Client: The site includes the target's only tryptophan, which the tail of my starting minibinder rests against. The target is an ATP-binding cassette domain-containing protein from the Terrabacteria group, possibly just one domain of it.

Target sequence: MILVENIDRCNSGKIVVNKIEVTKLNDDELTDYRRNYVGFIFQFYNLIQNLTVLENVEVVSNISKTPLKTDEILKAVGMFDKRYRFPKELSGGEQQRVSIARAVVKNPKLLLCDEPTGALDFLTSREILKLLQKVNEDFKTTILMITHNTAISHMAHRIYKIKNWRSYYFLQKYFLEFYKFFIISYTIIMVIGNIKKGVIFYAR

Starting binder: SRRERFRRYARRSIRRLARLVSSGDLSDEELRALGAMLQGIYDVAPDLAPDDRRELDRVAEEYRRRYEEALRRAR

Here is the predicted structure of the unmutated complex.
């Protein structure tokens, strides 16, 4: 569960995820938090090209404290039948489904999504967003999304707009501690759902 | 094996990232793609060989400098 406040109004504030105030963590605590509780989904999938679908998910599962069952996750994202395929044999939407499975298998409390549908056509984008909603419902994972795609804003629970570089810099400061590596964007529209369903950000 | 294939992939990816981060002009989209690649390696590569981990850390530090520079220009 994320509470995101005052992003549009100042360069300060706090980020609380699963009752932990992330903004108070030191560097070591934040690194442990990312490893254990944060999954990442990127526009360009970031799959390991010489590993199969199954192997891409297993690499994360094998280093996770409380991993979910890989087969169950692959079934949930609709990629179990293709688990022995390699990423280059997949469509963009299929690669993104594997990326989601890989991010979810570590059982995160938070998914950070950087333009997760930016490389996809409109219909495929809707499918991926519905899958992210299902992930929130099934696993109670909070979803924080950064995107420029205004056509999908109606699928979000909440939207926040970043209107100045101070608010943007504050988000980057704390989300850089999550990401370690970050997006260059002046306008972020963030979508926050209710407390029990998670949050989808929309950037503009 | 899977671990061996992973370690070879990671090493090649780190070397490619090192070259790209040191390149001249990087667009915003290129910086985002590089950031995603670096994050992906950090998240799925806890058992890198010591030399590869040191190089990954060096590349990540250089990326951070390039990223902060790009943020300043974008202001």
């Amino acid at each position: 569960m994320i509470l995101v406040e005052n992003i549009d109004r100042c360069n300060s504030g706090k980020i609380v995820v699963n009752k932990i105030e992330v903004t108070k963590l030191n560097d070591d605590e934040l690194t442990d938090y990312r490893r254990n509780y944060v999954g990442f989904i990127f526009q360009f999938y970031n799959l390991i090209q010489n590993l199969t679908v199954l192997e891409n998910v297993e690499v994360v599962s094998n280093i996770s404290k409380t991993p979910l069952k890989t087969d169950e996750i692959l079934k949930a994202v609709g990629m179990f039948d293709k688990r022995y395929r390699f990423p280059k044999e997949l469509s963009g939407g299929e690669q993104q489904r594997v990326s989601i499975a890989r991010a979810v298998v570590k059982n995160p409390k938070l998914l950070l999504c950087d333009e997760p549908t930016g490389a996809l056509d409109f219909l495929t984008s809707r499918e991926i967003l519905k899958l992210l909603q299902k992930v929130n419902e099934d696993f109670k994972t909070t979803i924080l999304m950064i995107t420029h795609n205004t056509a999908i804003s109606h699928m979000a629970h909440r939207i926040y707009k970043i209107k100045n570089w101070r608010s943007y810099y504050f988000l980057q400061k704390y989300f850089l501690e999550f990401y370690k590596f970050f997006i260059i964007s002046y306008t972020i529209i963030m979508v926050i759902g209710n407390i029990k369903k998670g949050v989808i950000f929309y950037a503009r | 094996s899977r671990r061996e294939r992973f370690r070879r992939y990671a090493r090649r990816s780190i070397r490619r990232l090192a070259r790209l981060v040191s390149s001249g002009d990087l667009s915003d989209e290129e910086l985002r793609a590089l950031g995603a690649m670096l994050q992906g390696i950090y998240d799925v590569a806890p058992d890198l060989a010591p030399d590869d981990r040191r190089e990954l850390d060096r590349v990540a530090e250089e990326y951070r400098r390039r990223y902060e520079e790009a943020l300043r220009r974008a202001r």

Consultant: That tryptophan is W165, and the binder, 75 residues in three helices, meets it with R75. All the structures and binding effects we discuss are inferred by computation, not observed. Each trial is compared with the parent sequence, the best design so far.

Client: The first trial is L71->K, in binder helix 3, where the leucine has no steady target contact.

Consultant: By the model, the variant is less likely to bind, and it cannot be placed with confidence. The contacts offer no explanation.

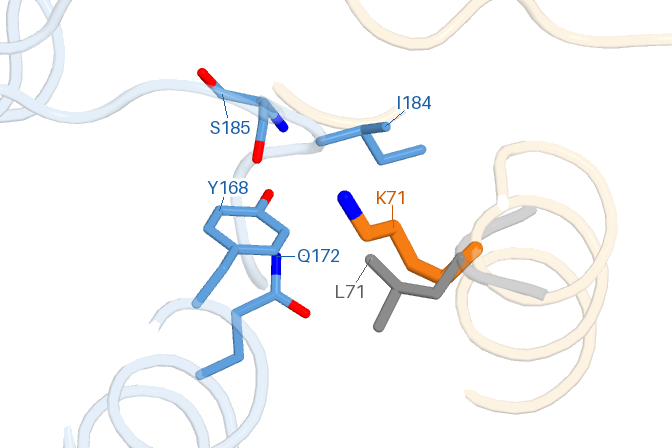
L71->K overlaid on the parent's pose near Y168 and Q172, with the old side chain gray, the new one orange and target residues blue. Dashes in these pictures mark polar contacts in a single prediction; a bond that most other predictions lack is treated as absent in the text.

Client: What about Y67->R with R75->Q? The tyrosine hydrogen bonds to target Q172 and lies against F182, and the arginine sits on W165.

Consultant: Predicted binding becomes less likely, again without a reliable pose. Losing contacts with the target's aromatic rings may matter, but neither substitution can be singled out.

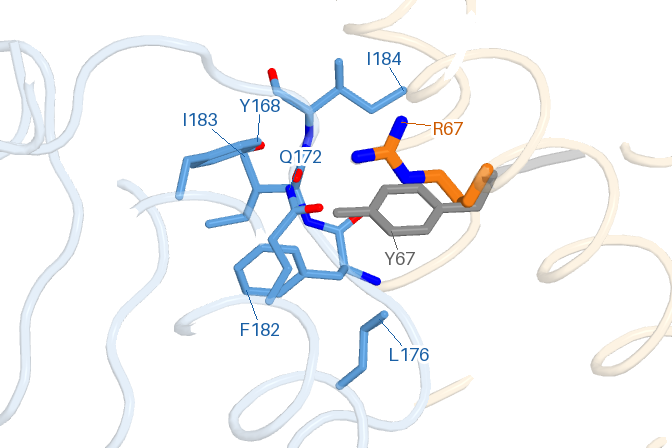
Y67->R overlaid on the parent's pose, near target Q172, L176 and F182.

Client: In helix 2, V44 leans on target V59. How does V44->A fare?

Consultant: The model sees about the same likelihood of binding, so the parent sequence stays. Alanine only grazes target V59 and I63, suggesting that the valine's extra bulk contributes little at this stage.

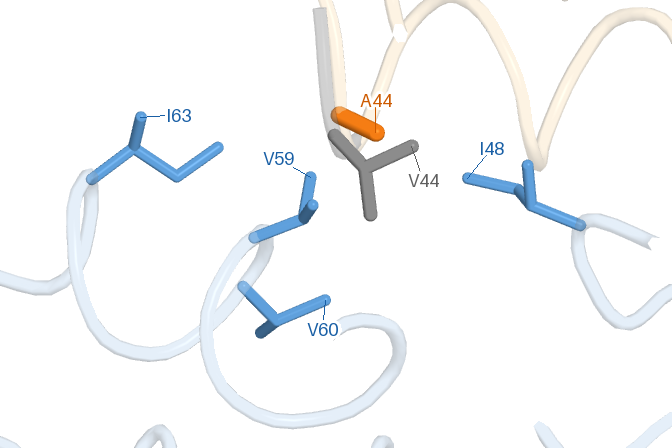
V44->A beside target V59 and I63.

Client: Suppose Y67->R comes with R2->A. In helix 1, R2 lies against target E55 and forms a salt bridge with E58.

Consultant: The pair is about as likely to bind, by the model, and is not kept. A2 still touches E55. R67 hydrogen bonds to the target's E177 backbone but lies against the like-charged K180, so gains and losses may cancel.

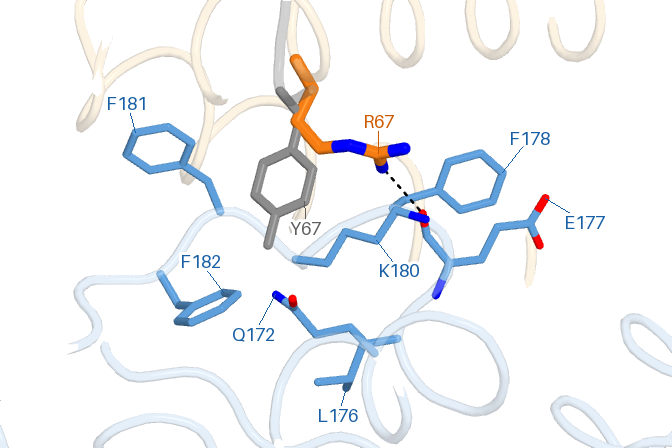
Y67->R with target Q172, E177, K180 and F182.

Client: And R5->K with R32->L? R5 has a backbone hydrogen bond to target N50 and a salt bridge with E55. R32, in helix 2, bonds to target Q43 and pairs with D114.

Consultant: This design is less likely to bind in the prediction, and no dependable pose emerges. Lysine offers fewer hydrogen bonds than arginine, and leucine cannot pair with an acid, so either could be responsible.

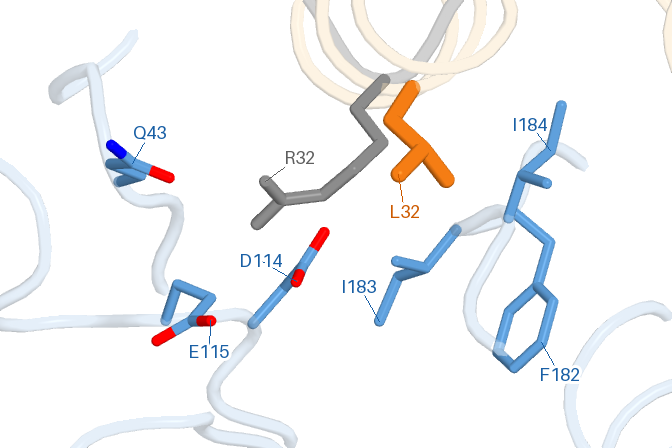
R32->L overlaid on the parent's pose, near target Q43 and D114.

Client: D43, in helix 2, only brushes target F40 and I63. What does D43->E do?

Consultant: It makes binding more likely, by the model, and enters the parent sequence. E43 forms a salt bridge with target K106, probably because the extra methylene brings the charge within reach. Binder Q39 also gains hydrogen bonds to the target backbone at E177 and F178, while R32 loses its bond to Q43.

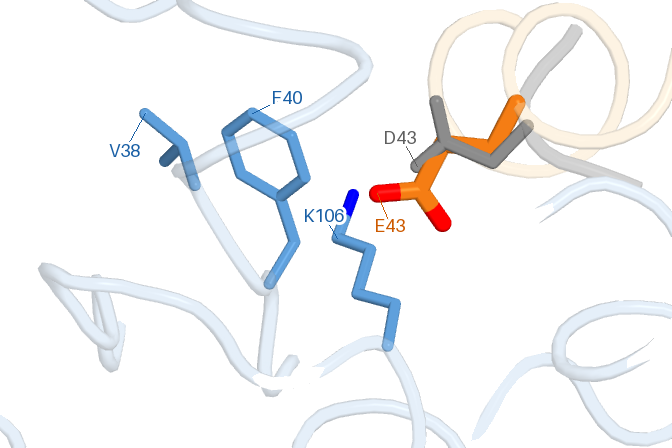
D43->E with target F40 and K106.

Client: One turn along, D47 hardly reaches target I63. What about D47->L?

Consultant: The model rates this more likely to bind, so it is carried forward. Leucine settles against target V59 and I63, although binder V44 loses its contact with V59. A nonpolar side chain presumably suits this patch better than a carboxylate, which is costly to strip of water.

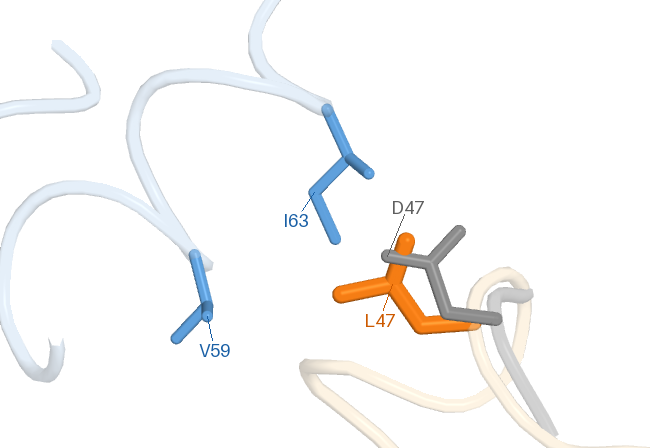
D47->L beside target V59 and I63.

Client: Near the end of helix 3, A74 now touches target F181. Does A74->S matter?

Consultant: The predicted chance of binding is essentially unchanged, and alanine stays. Serine makes no lasting contact, so that small patch of packing seems dispensable.

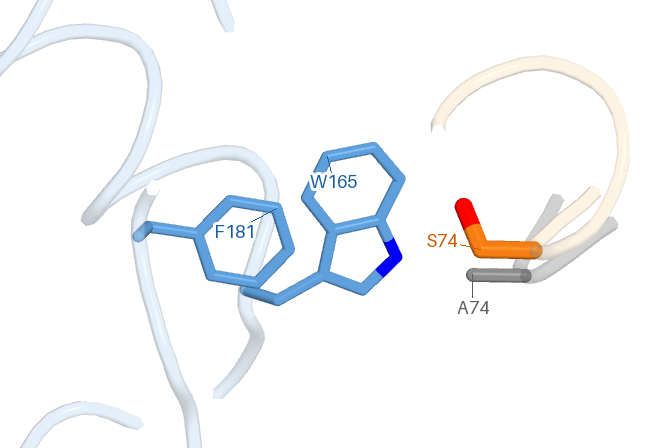
A74->S with target W165 and F181.

Client: And M37->E, in helix 2, where methionine skims target N46?

Consultant: That is neither more nor less likely to bind, by the model, and is set aside. Glutamate also just skims N46, so the position probably lies too far out for its charge to matter.

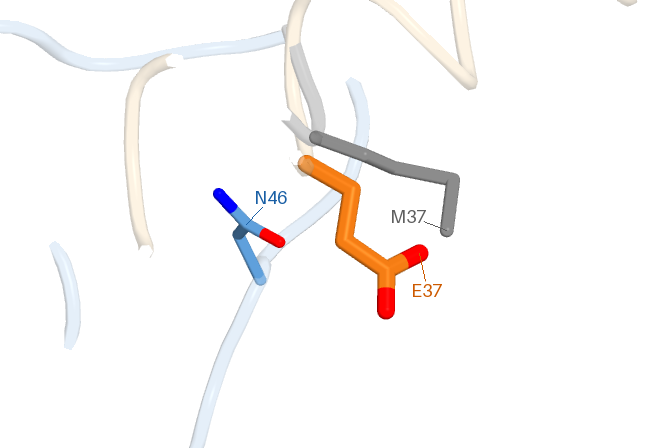
M37->E near target N46.

Client: In helix 3, Y63 rests on target F178 and hydrogen bonds to the backbone of Y179. How does Y63->W compare?

Consultant: Binding is more likely, by the model, and W63 joins the parent sequence. The pose shifts, with the tryptophan against target L176, F181 and I183. Binder L38 and Q39 now meet F181, while L38 and Y42 leave F178. The broader ring plausibly covers this hydrophobic stretch well enough to outweigh the lost hydrogen bond.

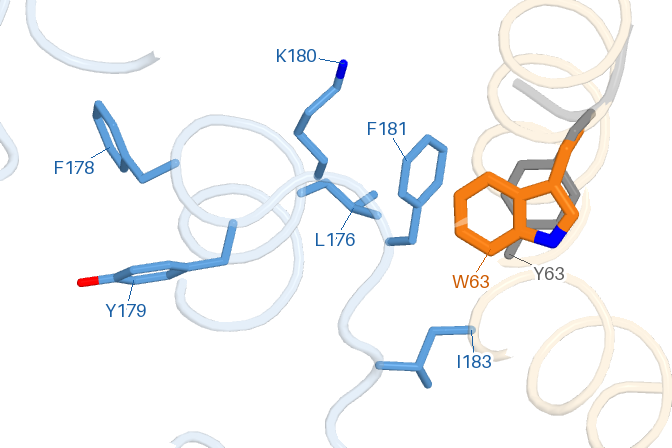
Y63->W among target L176, F178, F181 and I183.

Client: With L38 in helix 2 lying on target F181, what happens with L38->R?

Consultant: The model finds it far less likely to bind. Arginine forms a salt bridge with target E177, but the pose moves, and binder Q39 and Y42 lose F181. The new ion pair appears to be poor compensation for that packing.

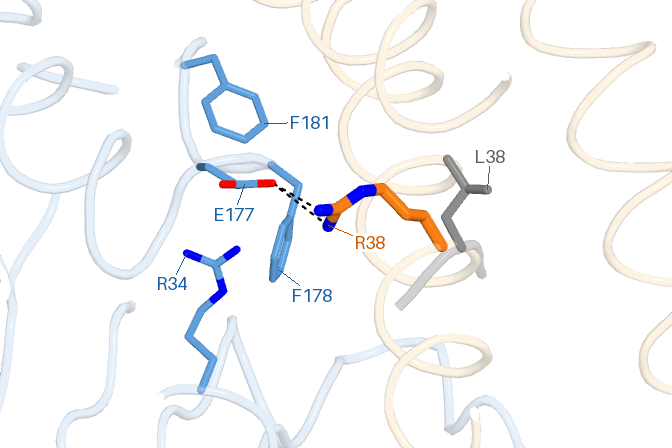
L38->R with target E177, F178 and F181.

Client: Take G35->A with Y67->R. G35, in helix 2, has only a glancing contact with target F181, while Y67 now lies across Q172, L176 and I183.

Consultant: Together they are much less likely to bind, by the model. A35 meets target F178, and R67 moves to F181 and the backbone of K180. Binder R64 loses target L176, and E68 its salt bridge with K173. The added methyl may crowd the interface, or the tyrosine may matter more in this pose than earlier; the trial cannot tell us which.

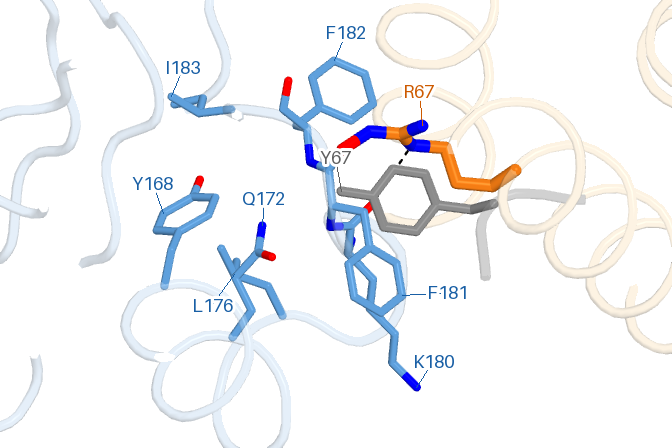
Y67->R among target Q172, L176, K180, F181 and I183.

Client: Y42 in helix 2 and A60 in helix 3 both touch target F181. What of Y42->F with A60->I?

Consultant: Predicted binding becomes far less likely. Both new side chains contact target F178 instead, with F42 also against E177. Binder L38 loses F181, and R32 loses Q43 and S185. The target's loop seems to be engaged differently, though neither substitution is isolated as the cause.

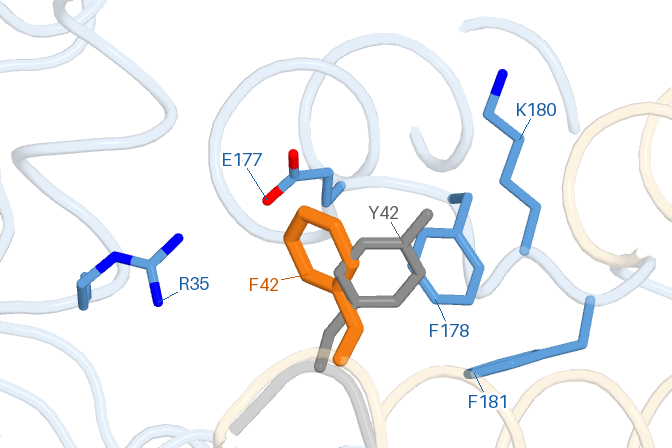
Y42->F with target E177, F178 and F181.

Client: How about L38->E, putting an acid in place of the leucine on target F181?

Consultant: It is far less likely to bind, by the model. Glutamate scarcely reaches target K180, and binder Q39 and Y42 again lose F181. Since both charges fare badly, the likely problem is a charged group disturbing the hydrophobic packing around that ring.

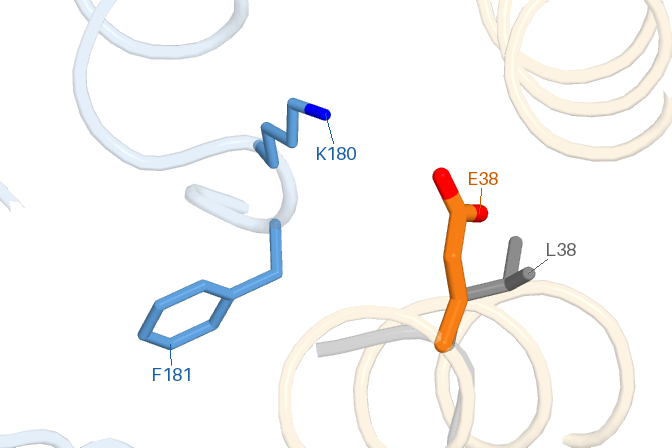
L38->E near target K180 and F181.

Client: And R2->A with A60->I? R2 still contacts target E55 and pairs with E58, and A60 touches F181.

Consultant: This combination is more likely to bind, by the model, and is kept. A2 retains E55 without the E58 salt bridge, and I60 sits on F181, though L38 loses that contact. Binder E29 reaches target F44, Q39 takes over from A36 in hydrogen bonding to N46, and the G40 backbone bonds to R102.

Isoleucine may fill the space beside F181 better, but neither substitution appears alone, so the credit is shared. The result does suggest that the earlier setback with I60 involved Y42->F or that particular pairing.

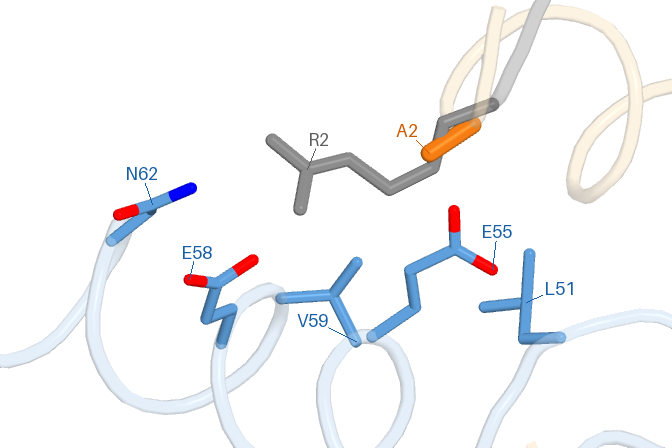
R2->A near target E55 and E58.

Client: Which design comes out best overall?

Consultant: That one, carrying R2->A, D43->E, D47->L, A60->I and Y63->W. By the model, it is far more likely to bind than the starting design, and its interface is predicted with confidence.

Final binder: SARERFRRYARRSIRRLARLVSSGDLSDEELRALGAMLQGIYEVAPLLAPDDRRELDRVIEEWRRRYEEALRRAR

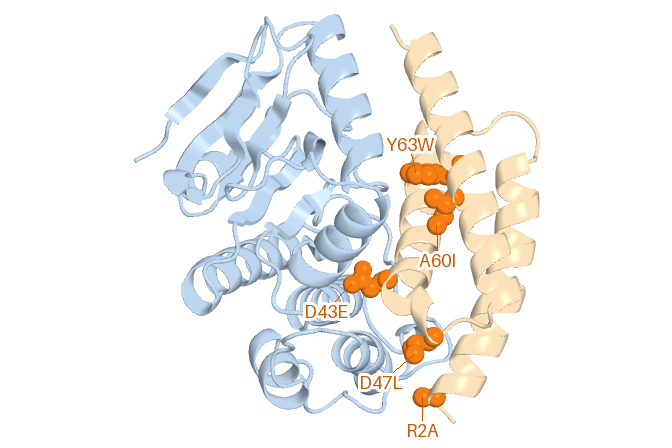
The whole final complex, with the target pale blue, the binder pale orange and side chains that differ from the start as orange spheres.

Client: So what does this target want from a binder?

Consultant: The predictions favor hydrophobic cover for target L176, F181 and I183. Tryptophan at binder position 63 has the most direct support, with Y42, I60 and Y67 packing around it. They also favor leucine at 47 against target V59 and I63, and an acid at 43 long enough to reach K106.

The modelled interface further rests on binder F6 and Y9 against target I48, Q39 against F40, F42 and F181, and L71 among W165, Y168 and Y169. R5 and R32 pair with target E55 and D114, though their separate importance is untested. Positions 37, 44 and 74 tolerate the substitutions tried, and the R2 salt bridge appears expendable.

The predictions argue against either charge at 38 and against lysine at 71, and they call for caution in changing G35, Y42 or Y67. Above all, they disfavor giving up the packing around target F181, even in exchange for a salt bridge.